# Shaping a minibinder against a bacterial peptidase M15A domain

A tyrosine stands out from a helix on this target, the C-terminal domain of a bacterial peptidase M15A protein. An 83-residue minibinder lays one helix across that ring and a second alongside, while its strand pairs with the target's N-terminal strand.

Target sequence: MLQVKIENFSKTEIACKCCGKINVSDKGLICLQAFRYYLNNKFKKNIRLNIESACRCIKHNKEEGGEKLSRHECETKKSDAFDLTSSDIDYRTIYQEAVACKLFSTVIRYDKKHFVHVDTRPRGNYGIEAWGWNK

Starting binder: NRERERERLRRELERLFEQIIELVRRLRDRGDFDDYDINYVYEGDGDDDNNFIYEFSEGYPNAAAIAELQQILQQIKDVIAAQ

The predicted pose of the binder on its target:
């Protein structure tokens, strides 16, 4: 049996807040861990990331206003989405670095809620799409 | 000297990030290869200081690619620690 070590993130942060379901992408978790290392190297100190939301069951996804094909939805597929904040850097800095590190294919800055959504959805040859939302 | 060693480690880290980015891109574009059972060995609270380990079967699609990603991730961690 192969073991993948993911440090610095808790089961509680990843699990659906409604029901506790965890069905999360290995690729997504590895990218998130690599992003944590990228930040630590960039800023030369331990940069904490908080996962405000990851897995969502269908019910919870609807309650959060999520689309049926949301990358957070984890009942019909593995979730590869993470909504991130930090105690150490501003959400706008998270956005900037999430784009720059090239580990994620989607990066969305939420300018009213002050978090950053990242995911690793397939995009073929189009690379990274990143934008801000006034939400 | 120490400056040359720092430059070597910086270049190595850049190379490792390029490798993990490319492998992630290929896995991402292959579709539904993320269909592994995950067995979480440790859990923590919402603080970033906690760790957990999860396990998956060697027989899953992309198991070799995921193992390669983990090896690159470990090398990145090791290079950062050496700086």

All structures and changes in binding here come from computation, not experiment. Each mutant is built from, and compared with, the best design so far, called the template.

## The loops and neighboring contacts

What does aspartate in place of Gly46 do in a binder loop? Predicted binding is improved, and the mutant becomes the template. Neither residue holds a steady contact with the target at this stage, so the contacts do not explain the gain.

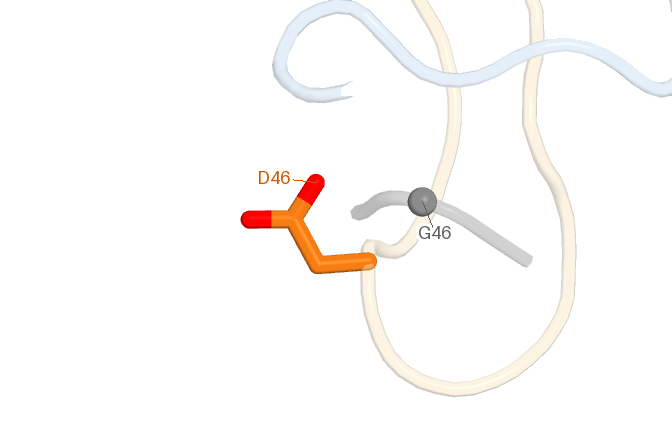
Aspartate in place of Gly46, with no target residue near enough to draw; close-ups show old side chains in gray, new ones in orange and target residues in blue. Here and below, any dashes link polar atoms that lie close in one sampled model; the text counts only contacts that most of the models share.

How does the binder fare with valine in place of Asp32 and phenylalanine in place of Tyr36, both in a loop, plus tyrosine in place of Phe52 on the strand? It scores far below the template and has no reliable pose. Asp32 hydrogen-bonds to target Ser25 and forms salt bridges with target Lys27 and Arg71, which valine cannot do. Tyr36 only grazes the target, while Phe52 sits against target Ile14, Ile22 and Leu29, where a hydroxyl may be unwelcome. No single edit can be blamed.

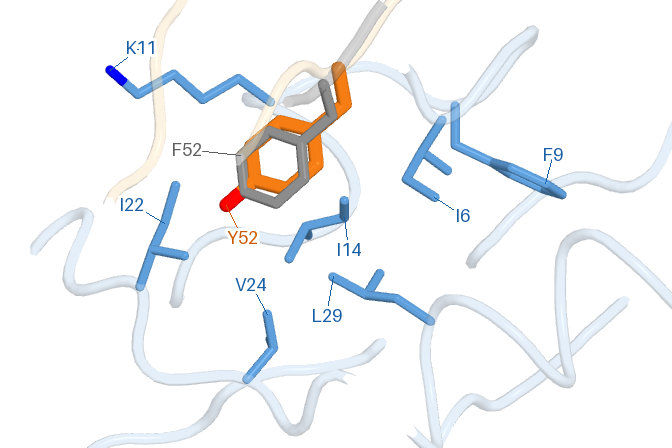
Tyrosine in place of Phe52, with target Ile6, Phe9, Ile14, Ile22 and Leu29.

What about glutamate in place of Ile76, on the binder's second helix? Predicted binding is greatly reduced, and no dependable complex emerges. Ile76 rests on target Tyr37, and a charged carboxylate is probably a poor substitute for hydrocarbon against that ring.

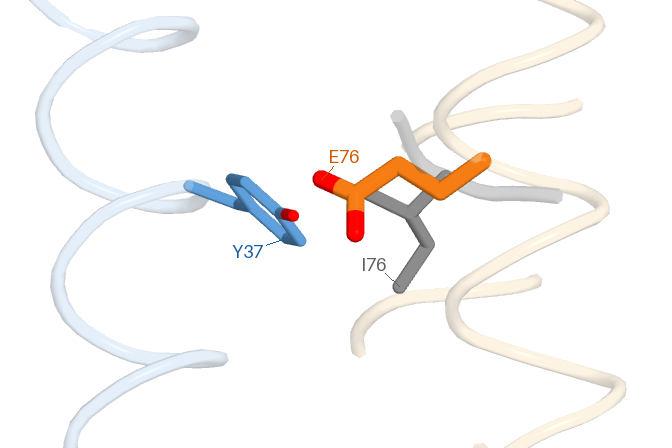
Glutamate in place of Ile76, beside target Tyr37.

What happens with tryptophan in place of Phe52 on the binder's strand? Predicted binding is essentially unchanged, and the template stays. The larger ring keeps target Ile14 and Ile22, loses Leu29, adds packing with Ile6, Ser10 and Lys11, and hydrogen-bonds to the backbone of Phe9. The backbone pairing with target Ile6 survives, so either aromatic seems to fit.

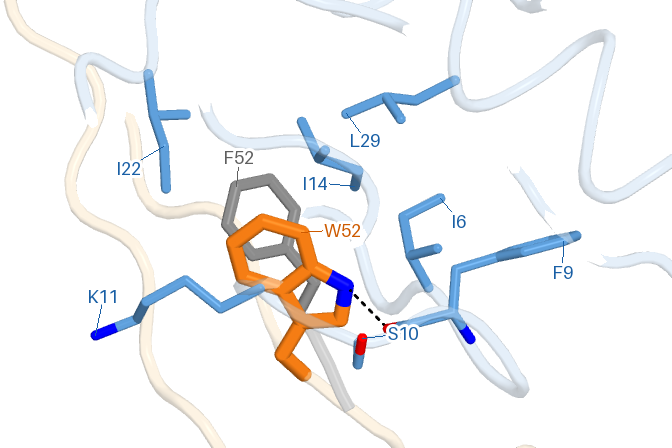
Tryptophan in place of Phe52, among target Ile6, Phe9, Ser10, Lys11, Ile14, Ile22 and Leu29.

What follows from leucine in place of Asp32 in the binder's loop? The mutant is far inferior by the score, with no trustworthy pose. Leucine can supply neither the hydrogen bond to target Ser25 nor the salt bridges to target Lys27 and Arg71. This lone edit suggests that the loop needs polar chemistry here, which also fits the earlier mutant containing valine.

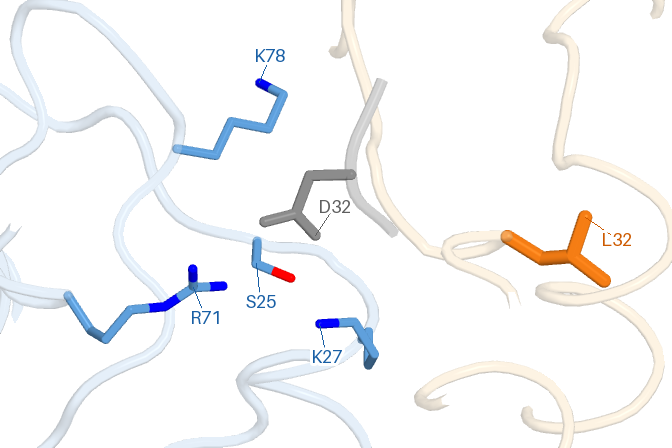
Leucine in place of Asp32, near target Ser25, Lys27, Arg71 and Lys78.

## The helices and their flanks

How does lysine in place of Leu69 affect the binder's second helix? It is predicted to impair binding severely, leaving the pose uncertain. Leu69 lies against target Ile30, and lysine probably brings a charge into a nonpolar contact where it cannot easily stay hydrated.

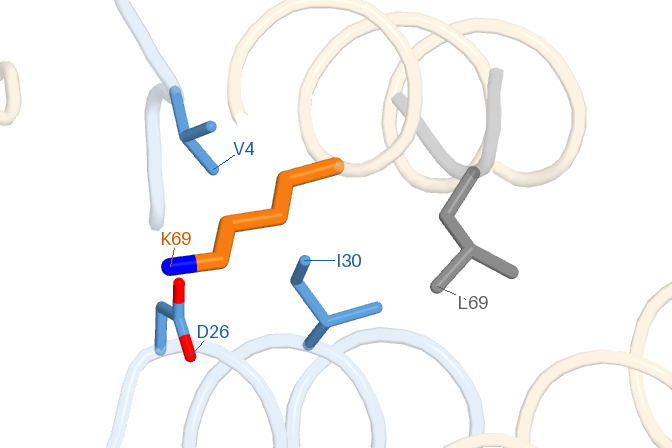
Lysine in place of Leu69, with target Val4, Asp26 and Ile30.

What does serine in place of Asp29 do at the end of the binder's first helix? The mutant scores below the template. Aspartate hydrogen-bonds to the backbone of target Gly124, whereas the shorter serine only brushes target Asn125. Binder Arg25 gains target Tyr126, but binder Arg28 loses target Arg121 and binder Tyr54 loses target Val24. The missing hydrogen bond may loosen this end of the helix.

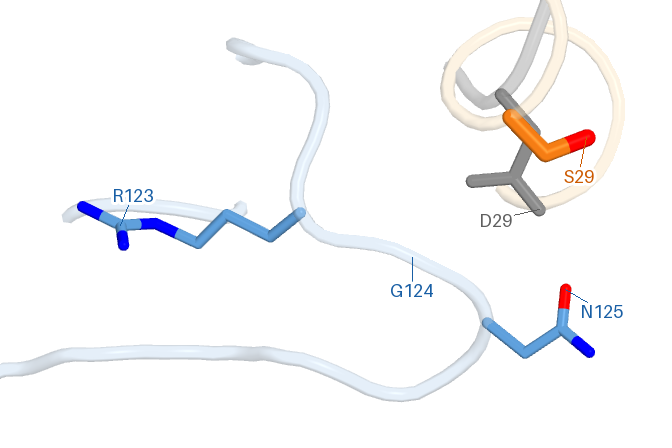
Serine in place of Asp29, beside target Arg123, Gly124 and Asn125.

And histidine in place of Phe17, midway along the same helix? Predicted binding is sharply reduced, and the binder cannot be placed with confidence. Phe17 nestles against target Tyr37 and Tyr38. Histidine is also aromatic, but it is smaller and more polar, and probably covers this hydrophobic surface less well.

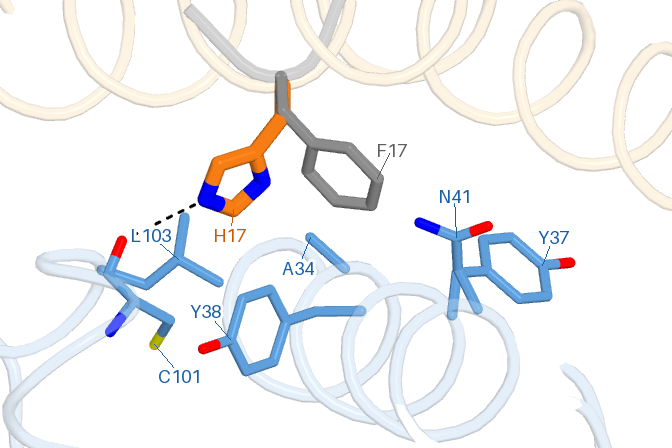
Histidine in place of Phe17, with target Ala34, Tyr37, Tyr38 and Leu103.

What comes of glutamate in place of Asp34 in a binder loop, with glutamate in place of Gln70 and histidine in place of Leu73 on the second helix? The combination is much inferior by the score and yields no reliable pose. Asp34 hardly reaches target Lys78 in this template, Gln70 meets target Val4, and Leu73 spans target Ile30, Gln33, Ala34 and Tyr37. Added polarity on the helix face is a plausible cause, though the edits are not separated.

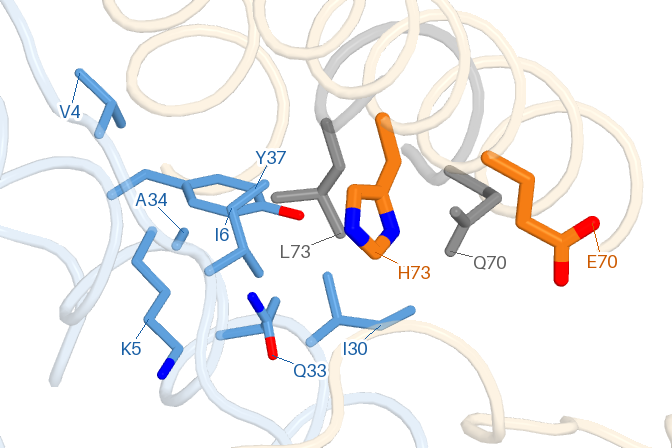
Histidine in place of Leu73 and glutamate in place of Gln70, facing target Val4, Ile30, Gln33, Ala34 and Tyr37.

How do the binder's loops take leucine in place of Gly31, glutamine in place of Ile38 and phenylalanine in place of Ser57? The mutant scores far below the template, without a convincing pose. The original residues only skim the target: Gly31 at Pro122, Ile38 at Asp26 and Lys78, and Ser57 at Met1. Such light contacts do not explain the loss, and altered loop shapes are one possibility.

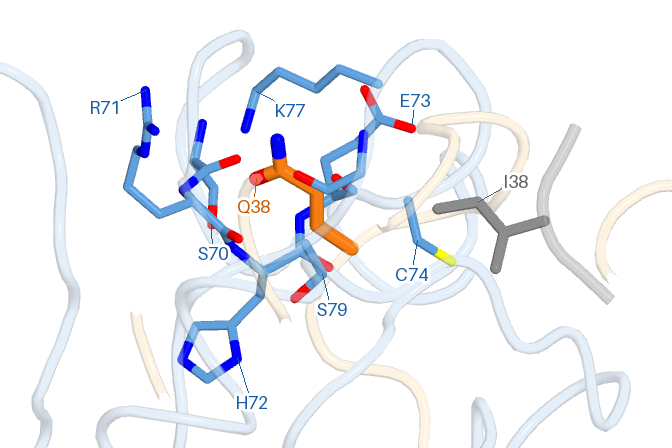
Glutamine in place of Ile38, near target Arg71, His72, Lys77 and Lys78.

What is the effect of valine in place of Ile21 on the binder's first helix? This edit is predicted to improve binding and joins the template. Isoleucine touches target Lys102, while valine touches both Lys102 and Leu103, although binder Phe52 loses target Leu29. Having one carbon fewer may let the helix settle more snugly.

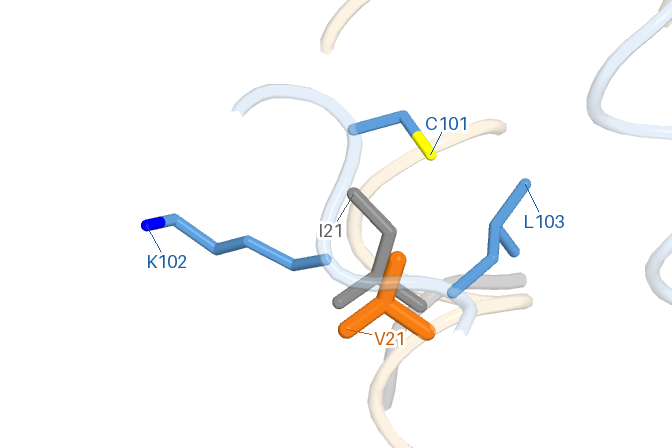
Valine in place of Ile21, against target Cys101, Lys102 and Leu103.

## The strand and its approaches

What does glycine in place of Asn50 do just before the binder's strand? The mutant is superior by the score and takes over as the template. Asparagine rests on target Ser10, whereas glycine makes backbone hydrogen bonds with target Asn8 and Phe9. Binder Tyr42 also gains hydrogen bonds to the backbone of target Phe9 and Lys11, though binder Asp32 loses its salt bridge to target Lys27. Glycine may ease the turn into the strand, but Asn50 makes the same backbone bonds in the starting design, so they do not require it.

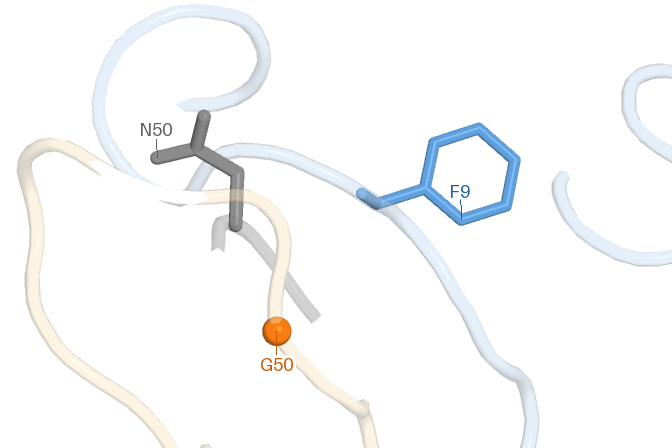
Glycine in place of Asn50, next to target Phe9.

What about valine in place of Ile38 in the binder's long loop? Predicted binding is reduced. Isoleucine now leans on target Lys78, which valine scarcely reaches. Binder Tyr42 loses both of its new hydrogen bonds, despite some extra packing from binder Tyr54 and Ile66. The longer side chain may help to brace the loop.

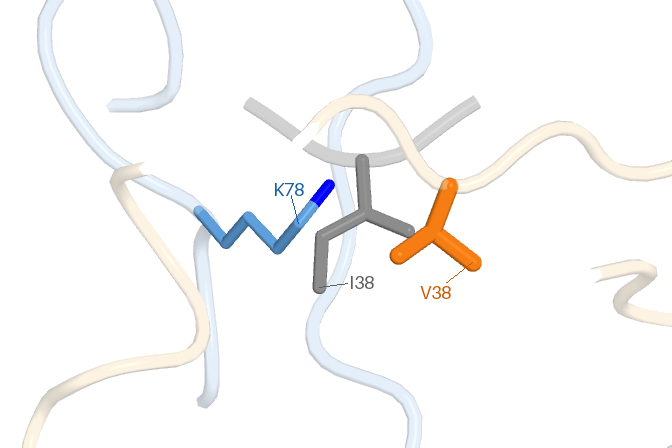
Valine in place of Ile38, beside target Lys78.

How does the binder respond to leucine in place of Ile20 on the first helix, threonine in place of Ile53 on the strand, and aspartate in place of Glu58 just beyond it? The mutant scores above the template, and all three edits are carried forward. Leu20 sits firmly on target Leu103, which isoleucine only grazes. Thr53 keeps the contact with target Gln3 and the branched shape that suits strands, while Asp58 just brushes target Leu2. The first helix also shifts its contacts, with binder Phe17 trading target Tyr37 for Ala34. The credit cannot be divided among the edits.

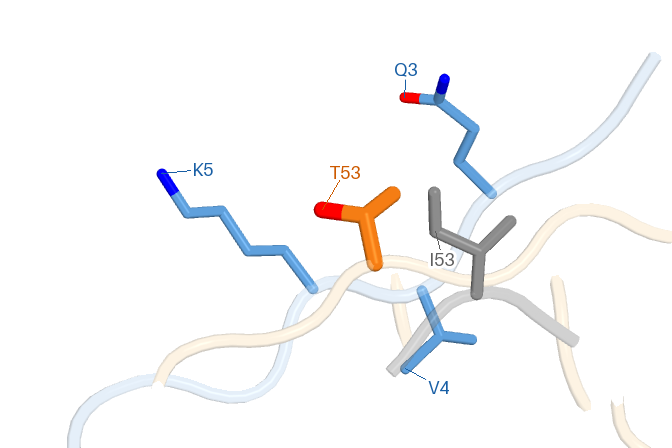
Threonine in place of Ile53, over target Gln3, Val4 and Lys5.

## Around target Lys27 and the strand edge

What results from tryptophan in place of Asp29 on the binder's first helix, glutamate in place of Asp34 in the loop, and aspartate in place of Glu55 on the strand? Together they are predicted to impair binding greatly. Trp29 reaches target Tyr126 but gives up hydrogen bonds to the backbone of target Arg123 and Gly124. Asp34 by now has a salt bridge to target Lys27 and backbone pairing with target Lys78; glutamate loses both, though it hydrogen-bonds to target Ser25 and the Lys27 backbone. Asp55 loses target Met1 and Gln3. Keeping a charge while changing its reach may be costly, but no edit is isolated.

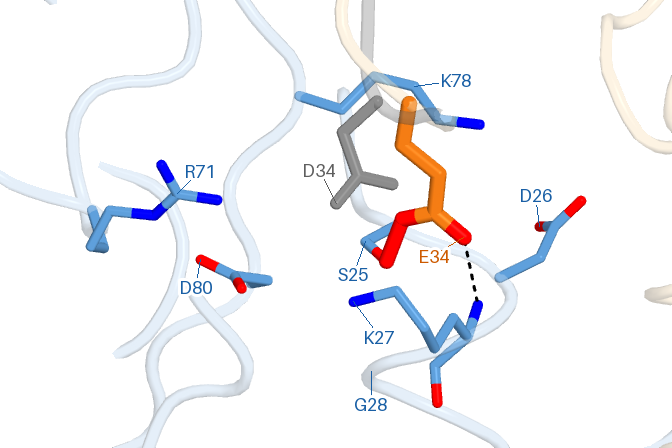
Glutamate in place of Asp34, with target Ser25, Lys27, Lys78 and Asp80.

How does phenylalanine in place of Leu69 fare on the binder's second helix? It is inferior by the score. The ring keeps target Ile30 and exchanges Lys27 for Ala34. Some contacts form elsewhere, but binder Phe17 loses target Ala34, and binder Leu20 and Val21 lose target Leu103. The extra bulk may displace the neighboring helix.

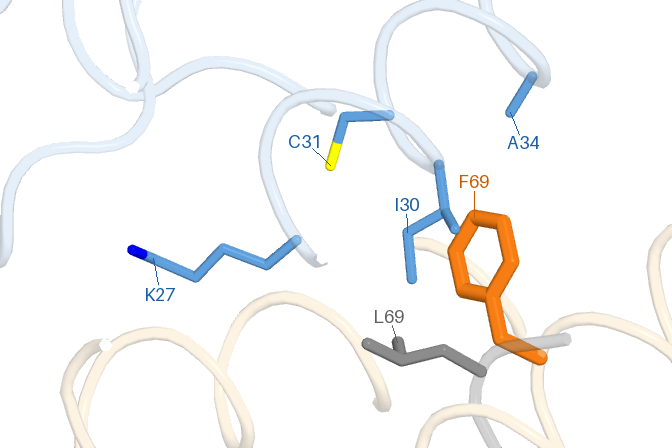
Phenylalanine in place of Leu69, with target Lys27, Ile30, Cys31 and Ala34.

What happens with leucine in place of Phe56 at the end of the binder's strand? The mutant scores below the template. Leucine keeps the backbone pairing and packing with target Leu2 but exchanges Gln3 for Val4. Contacts shift elsewhere in both directions, with binder Leu73 losing target Ile30. A broad ring may seat this end of the strand better.

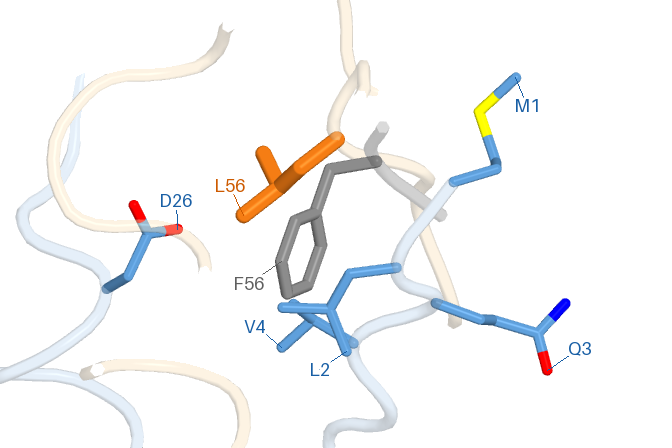
Leucine in place of Phe56, along target Met1, Leu2, Gln3 and Val4.

What do tyrosine in place of Asp45 and tyrosine in place of Gly50 in the binder's loop do, together with aspartate in place of Ile66 on the second helix? Predicted binding is heavily reduced, and no dependable pose remains. Asp45 only skims target Lys11, Gly50 pairs with the backbone of target Phe9, and Ile66 lies on target Asp26. Crowding at the turn or repulsion between two aspartates could each contribute.

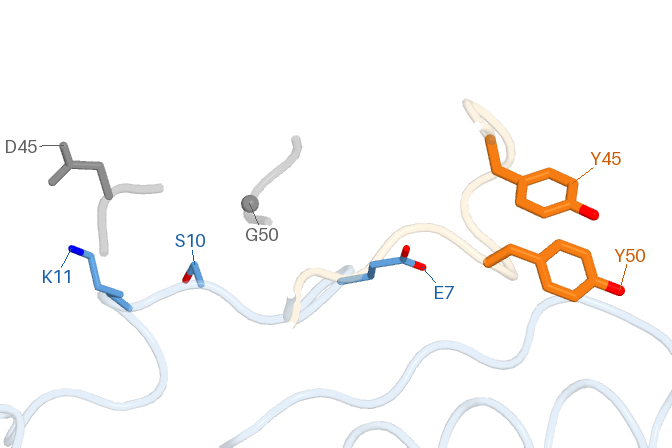
Tyrosine in place of both Gly50 and Asp45, near target Glu7, Ser10 and Lys11.

## What this target wants

The best design overall carries Leu20, Val21, Asp46, Gly50, Thr53 and Asp58. It scores far above the starting binder, and its interface is predicted with confidence. Its Asp46 now touches target Ser10 and Lys11.

Final binder: NRERERERLRRELERLFEQLVELVRRLRDRGDFDDYDINYVYEGDDDDDGNFTYEFSDGYPNAAAIAELQQILQQIKDVIAAQ

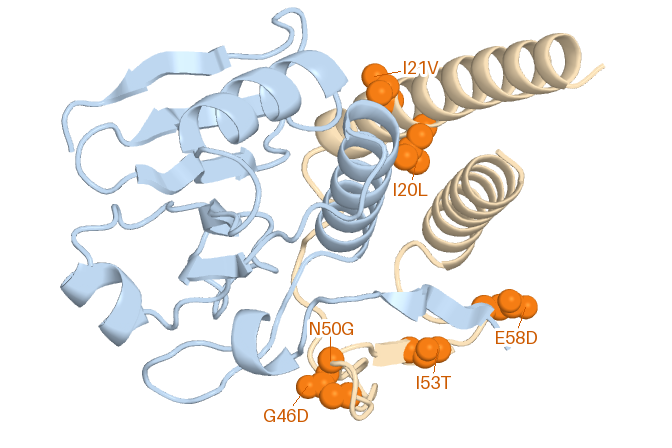
The final complex, with the target in pale blue, the binder in pale orange and side chains that differ from the start as orange spheres.

The predictions favor a hydrophobic face over target Ile30, Ala34, Tyr37, Tyr38 and Leu103. On the binder, that means phenylalanine at 17, valine at 21, leucine at 69 and isoleucine at 76, supported by Leu20 and Leu73. Charge at 69 or 76, histidine at 17 and a bulky ring at 69 are best avoided.

They also favor a binder strand paired with target Leu2, Val4 and Ile6, with glycine at 50 leading in, phenylalanine or tryptophan at 52, and phenylalanine over leucine at 56.

At the rim, the models prefer binder Asp29 against the backbone around target Gly124, and isoleucine over valine at 38. They keep Asp32 and Asp34 in the loop facing target Ser25 and Lys27, where a hydrophobic replacement at 32 is strongly disfavored.